Q: The target is YjcQ, an uncharacterized protein from Bacillus subtilis: MNKDKLRYAILKEIFEGNTPLSENDIGVTEDQFDDAVNFLKREGYIIGVHYSDDRPHLYKLGPELTEKGENYLKENGTWSKAYKTIKEIKDWIK

The starting design is a 77-residue minibinder: SKAKMAEAKKKMARIIPEFAKSFKIGKKSGSKKEKEAAHKKIEELFRDLVQLWLDGLPDSEAEKLHAAYKKAVDAAQ

Computed backbone of the complex, before any changes:
Amino acid sequence: MNKDKLRYAILKEIFEGNTPLSENDIGVTEDQFDDAVNFLKREGYIIGVHYSDDRPHLYKLGPELTEKGENYLKENGTWSKAYKTIKEIKDWIK
Amino acid sequence: SKAKMAEAKKKMARIIPEFAKSFKIGKKSGSKKEKEAAHKKIEELFRDLVQLWLDGLPDSEAEKLHAAYKKAVDAAQ
């Protein structure tokens, strides 16, 4: 699994204000989601993560990108088109 | 990684027709149960696509897949 793609997706969603955010919103497992969120917090890409029941939660209010997180989105902008493409498919099921 | 890529492309080739069929049912069926089942199938296919992208499907292949999905959506209208 390309962990950087999932990290990008989570950062992108937070940046766009699409919180609360869980694994089902992105289409990944709890383990994949939690591993990515824990990495992003630990390495300083995001703040405002709430921990409950030994799991990270991205609630409606609180989660924000740091400058490091915003730079990550800029540096990996080529994934923006692919992720947007995949996300649009989900919008068609409404 | 080469073997994973070939398997991912194979799965993508199966996902596209399943999506087209399910989307058509979800838009055109007169049965509420059939529509609900189709929507659940589309969500499953979405999750499968995300997993393929994470497992190494190139961005260019994701763009091809989106074009095929768009074609299926247009054909179902």
């Amino acid at each position: 699994m390309n962990k950087d793609k999932l990290r990008y997706a989570i950062l992108k969603e937070i940046f766009e204000g699409n919180t609360p955010l869980s694994e089902n919103d992105i289409g990944v497992t709890e383990d994949q989601f939690d591993d990515a969120v824990n990495f992003l917090k630990r390495e300083g890409y995001i703040i405002g993560v709430h921990y409950s029941d030994d799991r990270p939660h991205l609630y409606k209010l609180g989660p924000e990108l740091t400058e490091k997180g915003e730079n990550y989105l800029k540096e990996n902008g080529t994934w923006s088109k692919a992720y947007k493409t995949i996300k649009e498919i989900k919008d068609w099921i409404k | 990684s080469k073997a994973k890529m070939a398997e991912a492309k194979k799965k993508m080739a199966r996902i596209i027709p399943e999506f087209a069929k399910s989307f058509k049912i979800g838009k055109k069926s007169g049965s509420k149960k059939e529509k609900e089942a189709a929507h659940k199938k589309i969500e499953e296919l979405f999750r499968d696509l995300v997993q393929l992208w994470l497992d190494g499907l190139p961005d260019s292949e994701a763009e091809k897949l989106h074009a095929a999905y768009k074609k299926a959506v247009d054909a179902a209208q």

How does it sit on the target?

A: Every structure and binding outcome here is computed, not measured. On the binder's second helix, W53 and L54 meet the target's N-terminal region, while W53, L49, F46 and I42 follow a target helix from W79 to I93. The binder's third helix lies along that same stretch, and its first helix rests F19 and F23 against target W92.

Q: Would the Y69V mutant bind more weakly than the start, or more strongly?

A: Slightly more strongly, by prediction, so it becomes the working design. On the third helix, valine keeps tyrosine's contact with target W92 but gives up I89, which binder L65 and H66 now reach. Removing the ring may let those neighbours settle closer.

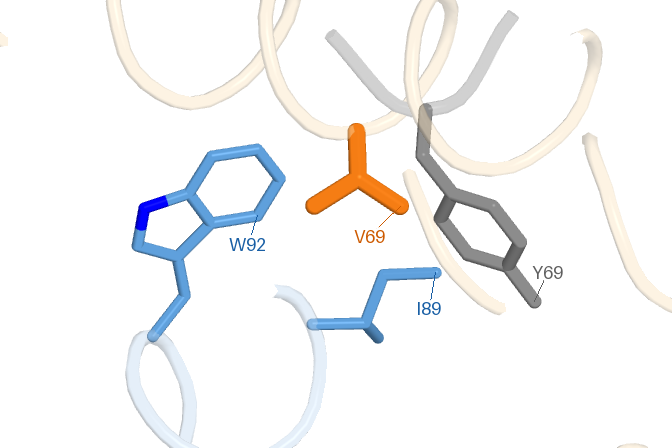
Y69V beside target I89 and W92, with the old side chain gray, the new one orange and target residues blue. Only one of the repeated predictions is pictured each time, with dashes for its possible hydrogen bonds; the text goes by what most predictions agree on, which may be fewer bonds.

Q: Does the H66K mutant lose affinity?

A: Yes, predicted affinity is lost. Both side chains lie against target T85, I89 and W92, and lysine replaces a hydrogen bond to target E88 with a salt bridge. A charge pair need not be a gain, since lysine must give up water and flexibility to form it.

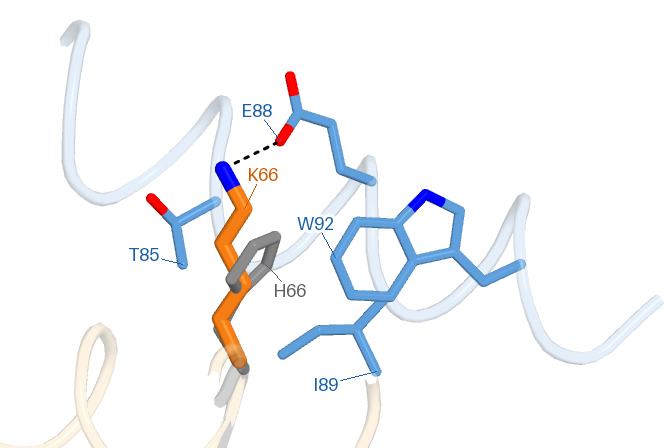
H66K beside target T85, E88, I89 and W92.

Q: Is F46Y together with H66K enhancing, neutral or detrimental?

A: Neutral in the prediction, and neither is kept. Lysine again pairs with target E88, while tyrosine, on the second helix, retains target I86 and K90 but loses I93. These contacts don't explain why the pair fares better than H66K alone.

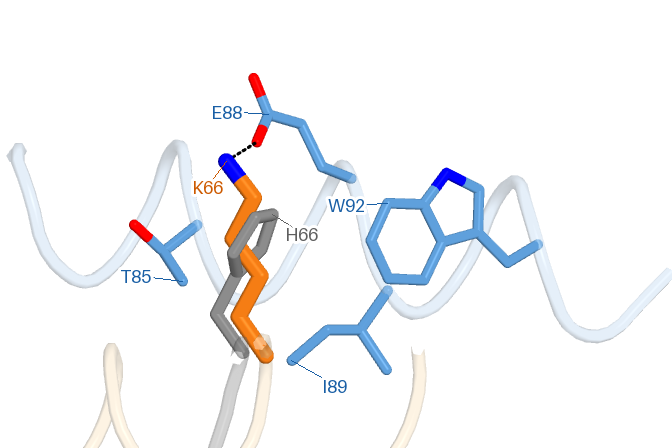
H66K in the F46Y/H66K mutant, with target T85, E88, I89 and W92.

Q: Is R47K with H66K predicted to strengthen or weaken binding?

A: To weaken it greatly. In the working design, binder R47 touches the target loop at G27 and H66 hydrogen-bonds to target E88. The mutant cannot be placed reliably on the target, so there are no new contacts to interpret.

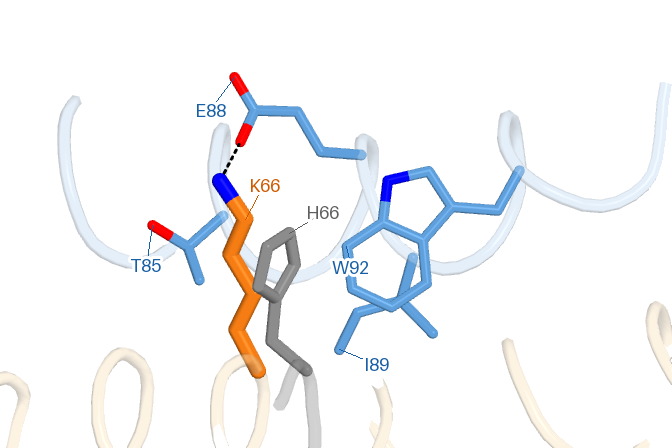
H66K in the R47K/H66K mutant, with target T85, E88, I89 and W92.

Q: Up, down or flat: binding after F19T?

A: Flat, as modelled, so F19 stays. This first-helix phenylalanine touches target I89 and I93, whereas threonine touches W92. Binder H39 and E43 pick up target I93, perhaps making up for the missing ring.

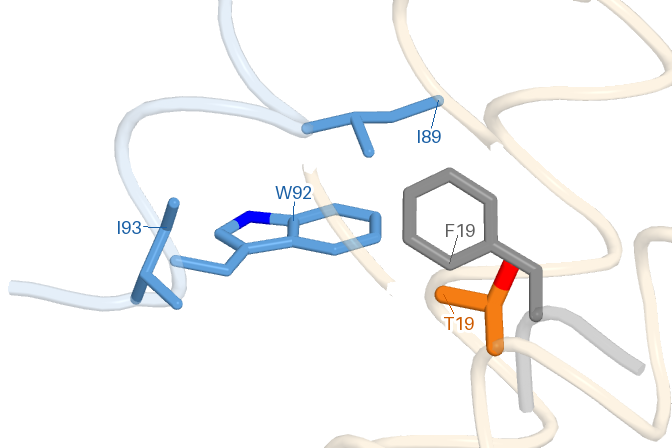
F19T beside target I89, W92 and I93.

Q: Would F46Y with K70E bind more weakly or more strongly?

A: Probably neither; predicted binding is roughly equal, and the working design stands. Tyrosine keeps the contacts with target I86, K90 and I93 and adds a hydrogen bond to the backbone of I26. Binder position 70 leans on target W92 with either charge, suggesting that charge matters little there.

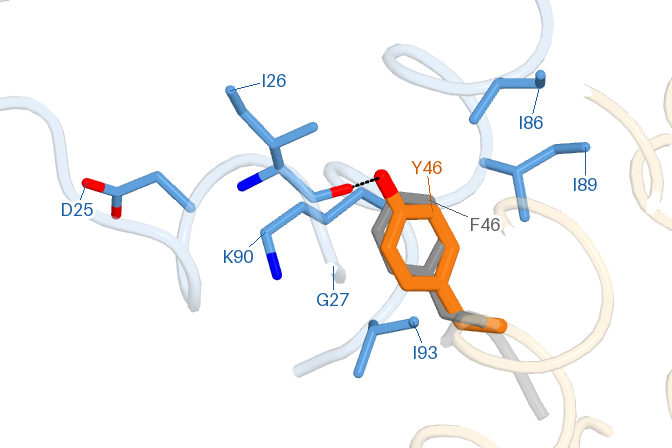
F46Y among target I26, G27, I86, K90 and I93.

Q: Does the mutant with F23M and R47L lose affinity?

A: Yes, it is expected to. Phenylalanine rested on target W92, but methionine only grazes W92 and I93. Leucine keeps arginine's contact with target G27. The cost could lie in the lost aromatic packing or the lost charge, and this pair cannot separate them.

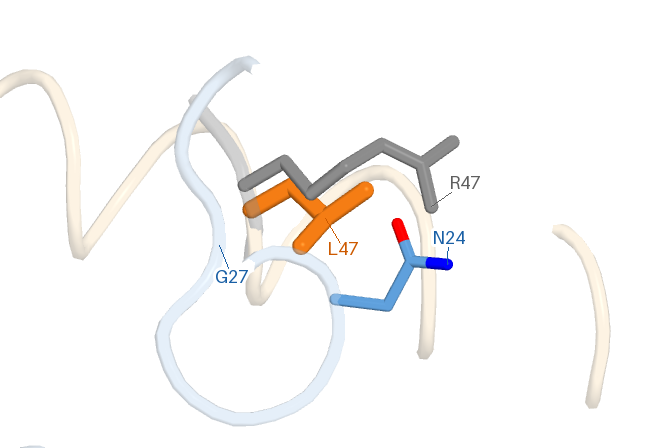
R47L beside target N24 and G27.

Q: How would you classify D55E: enhancing, neutral or detrimental?

A: Detrimental to computed affinity. At the end of the second helix, either acid merely brushes target M1, so the local contacts offer little explanation. Farther off, binder E43 gains a salt bridge to target K94, while binder F46 and L49 lose target I93 and I86, respectively.

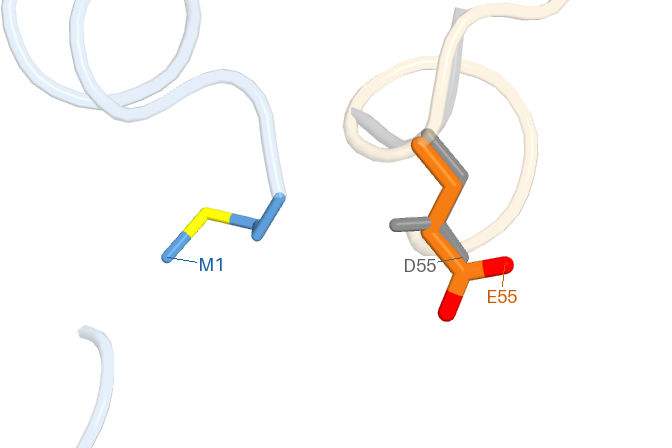
D55E beside target M1.

Q: Should R47K alone strengthen or weaken binding?

A: Neither; predicted binding stays about the same, and R47 is retained. Lysine preserves both the positive charge and the contact with target G27. Its poor showing alongside H66K therefore seems to depend on that combination.

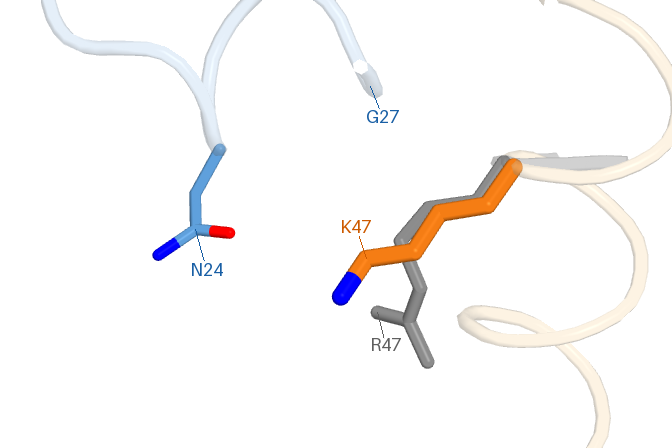
R47K beside target N24 and G27.

Q: Is binding up, down or flat after D55I?

A: Down, by prediction. Aspartate hardly reaches target M1, and isoleucine only skims M1 and N2. Binder F46 and L49 both lose target I86. Since a longer acid and a hydrophobic residue each do worse, aspartate may help shape the end of the binder helix.

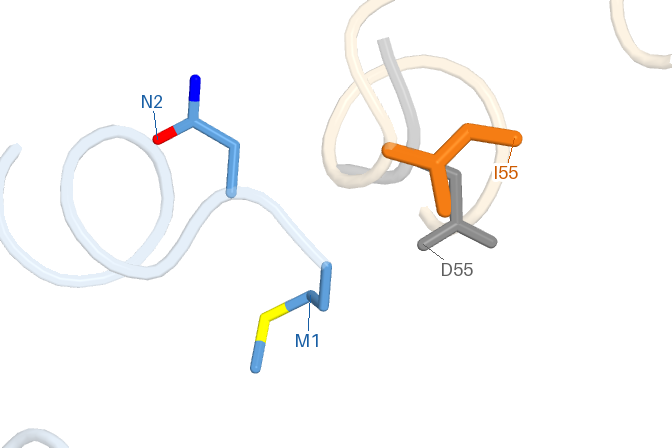
D55I beside target M1 and N2.

Q: Would A62L with V69L bind more weakly than the working design, or more strongly?

A: Much more strongly, the prediction says, and both are carried forward. Alanine scarcely reached target T85, whereas L62 fits against target A82, T85 and I86. At binder position 69, leucine trades target W92 for I89. Together the leucines probably fill space between the third helix and the target's hydrophobic face, though neither can be credited alone.

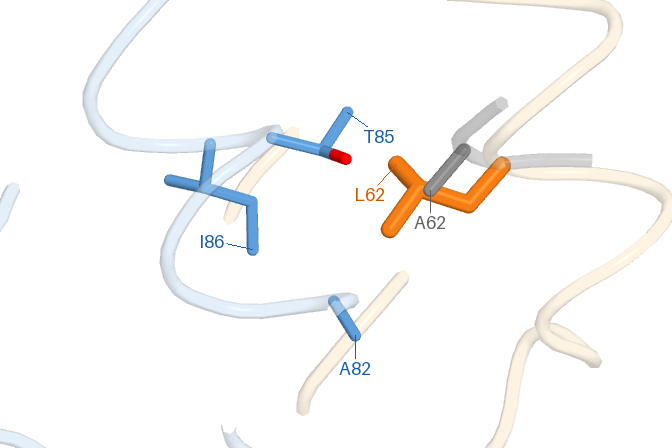
A62L beside target A82, T85 and I86.

Q: Does V50L cost affinity?

A: Yes, a great deal of predicted affinity. On the second helix, valine sits against target G27; leucine instead reaches I26, Y83 and I86. Binder F46 meanwhile loses target I89 and I93, suggesting that the extra bulk unsettles its neighbour.

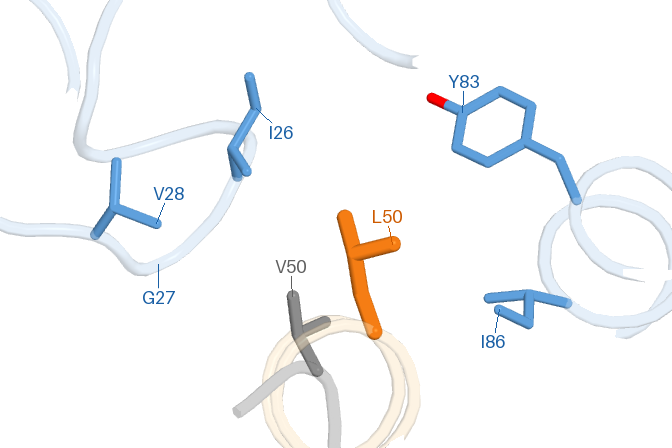
V50L among target I26, G27, V28, Y83 and I86.

Q: Is L54W enhancing, neutral or detrimental?

A: Strongly detrimental, as modelled. Tryptophan keeps leucine's contacts with target M1, K5 and L6 and the backbone hydrogen bond to N2, adding A9, I26 and V28. However, binder Q51 loses its hydrogen bond to target Q32, and binder R47 leaves target G27. The large ring may wedge the second helix away from the target loop.

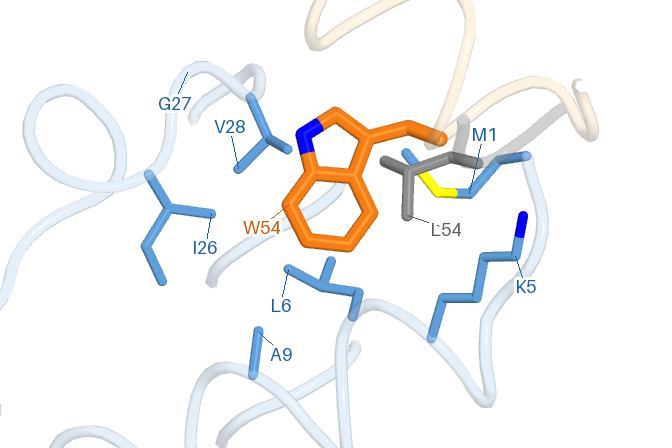
L54W among target M1, K5, L6, A9, I26 and V28.

Q: Is S22A with W53F predicted to strengthen or weaken binding?

A: To weaken it sharply. Binder position 22 has no consistent target contact before or after. F53 keeps the backbone hydrogen bond to target K5 and packing with K5, A82 and I86, but loses Y83. Binder H66 also lets go of target E88. The smaller ring is a plausible cause, although S22A could act through the binder's fold.

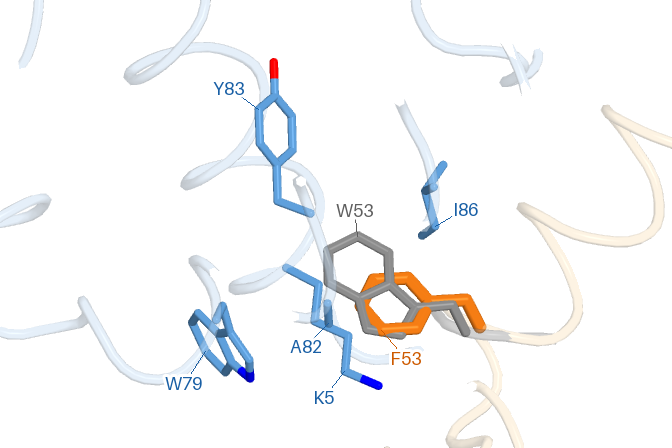
W53F among target K5, W79, A82, Y83 and I86.

Q: Up, down or flat after I42L?

A: Predicted binding is up, and this mutant becomes the working design. Both isomers touch target I93 from the second helix, and nearby binder H39 gains a hydrogen bond to that residue's backbone. Leucine branches farther from the main chain and generally suits helices better, which may improve the fit.

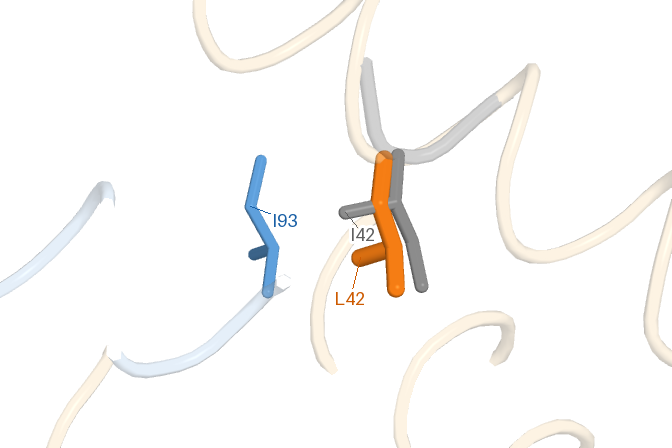
I42L beside target I93.

Q: Does the mutant with F46L and H66W lose affinity?

A: Yes, computed affinity falls. Phenylalanine spanned target G27, I86, I89, K90 and I93, and leucine holds only the last two. Tryptophan keeps most of histidine's contacts, including the hydrogen bond to target E88. Reduced coverage at binder position 46 is a reasonable suspect, but neither substitution is isolated.

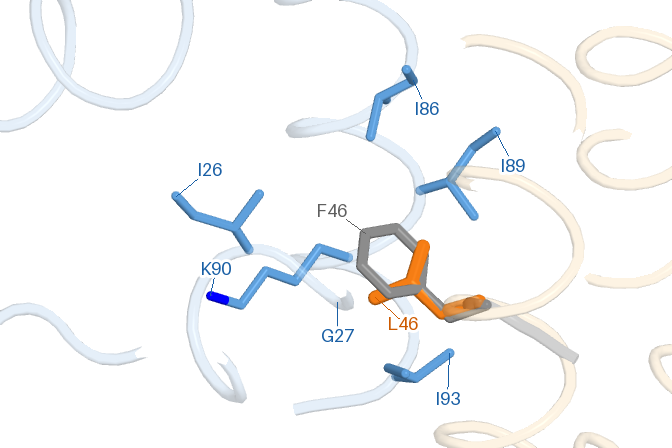
F46L among target G27, I86, I89, K90 and I93.

Q: Would you call V50I enhancing, neutral or detrimental?

A: Detrimental in the prediction. Isoleucine touches target I86 in place of G27, and binder F46 loses target G27 and I89. As with leucine, one extra carbon seems enough to disturb the neighbouring ring.

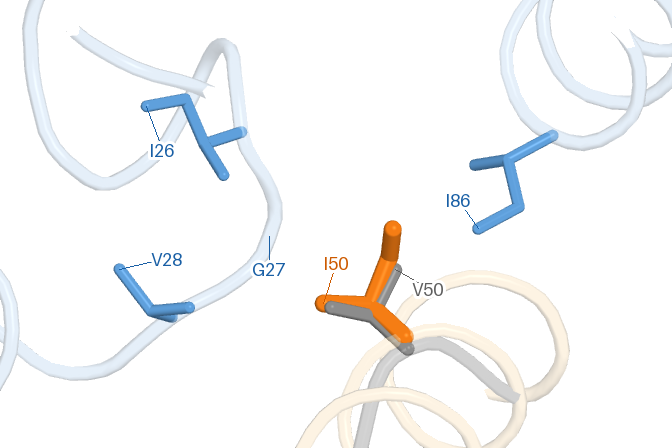
V50I among target I26, G27, V28 and I86.

Q: Should V50L with W53F strengthen or weaken binding?

A: It is predicted to weaken it greatly. Leucine swaps target G27 for I26, phenylalanine loses tryptophan's contact with target W79, and binder F46 again sheds contacts. V50L is already very costly alone, so the share due to W53F is unclear.

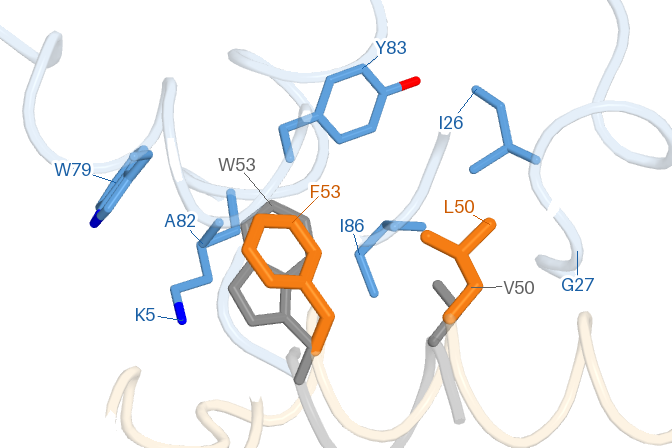
V50L and W53F among target K5, I26, G27, W79, Y83 and I86.

Q: Would K70I bind more weakly or more strongly?

A: Probably neither; modelled binding is roughly equal, so K70 stays. Isoleucine lies against target W92 just as lysine does, which suggests that several kinds of side chain can supply this contact.

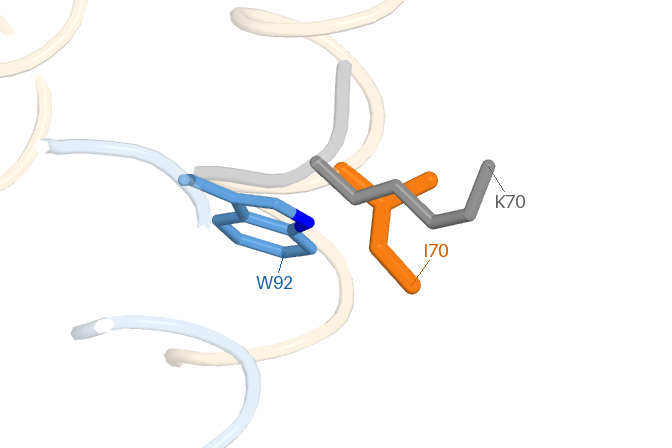
K70I beside target W92.

Q: Which design comes out best overall?

A: The one carrying I42L, A62L and Y69L relative to the start: SKAKMAEAKKKMARIIPEFAKSFKIGKKSGSKKEKEAAHKKLEELFRDLVQLWLDGLPDSELEKLHAALKKAVDAAQ

It is predicted to bind far better than the starting design, and its interface is modelled with confidence.

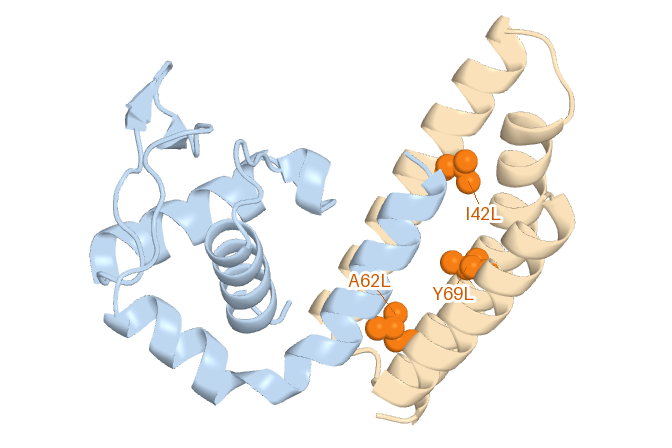
The final complex, with the target pale blue, the binder pale orange and side chains that differ from the start as orange spheres.

Q: What does this target want from a binder?

A: The predictions favor closely fitted hydrophobic packing along the target helix bearing A82, I86, I89, W92 and I93. On the binder, that means leucines at 42, 62 and 69, an aromatic ring at 46 and probably tryptophan at 53. They favor compact valine at 50 opposite target G27, leucine at 54 by the target's N-terminus, aspartate at 55, and histidine at 66 facing target E88. Binder positions 19 and 70 appear more tolerant, and 47 accepts lysine as a lone substitution.

They argue against extra bulk at binder positions 50 and 54, even when it reaches more of the target, and against lysine at 66 merely for a salt bridge. A new contact seems worthwhile only if it outweighs what it disturbs.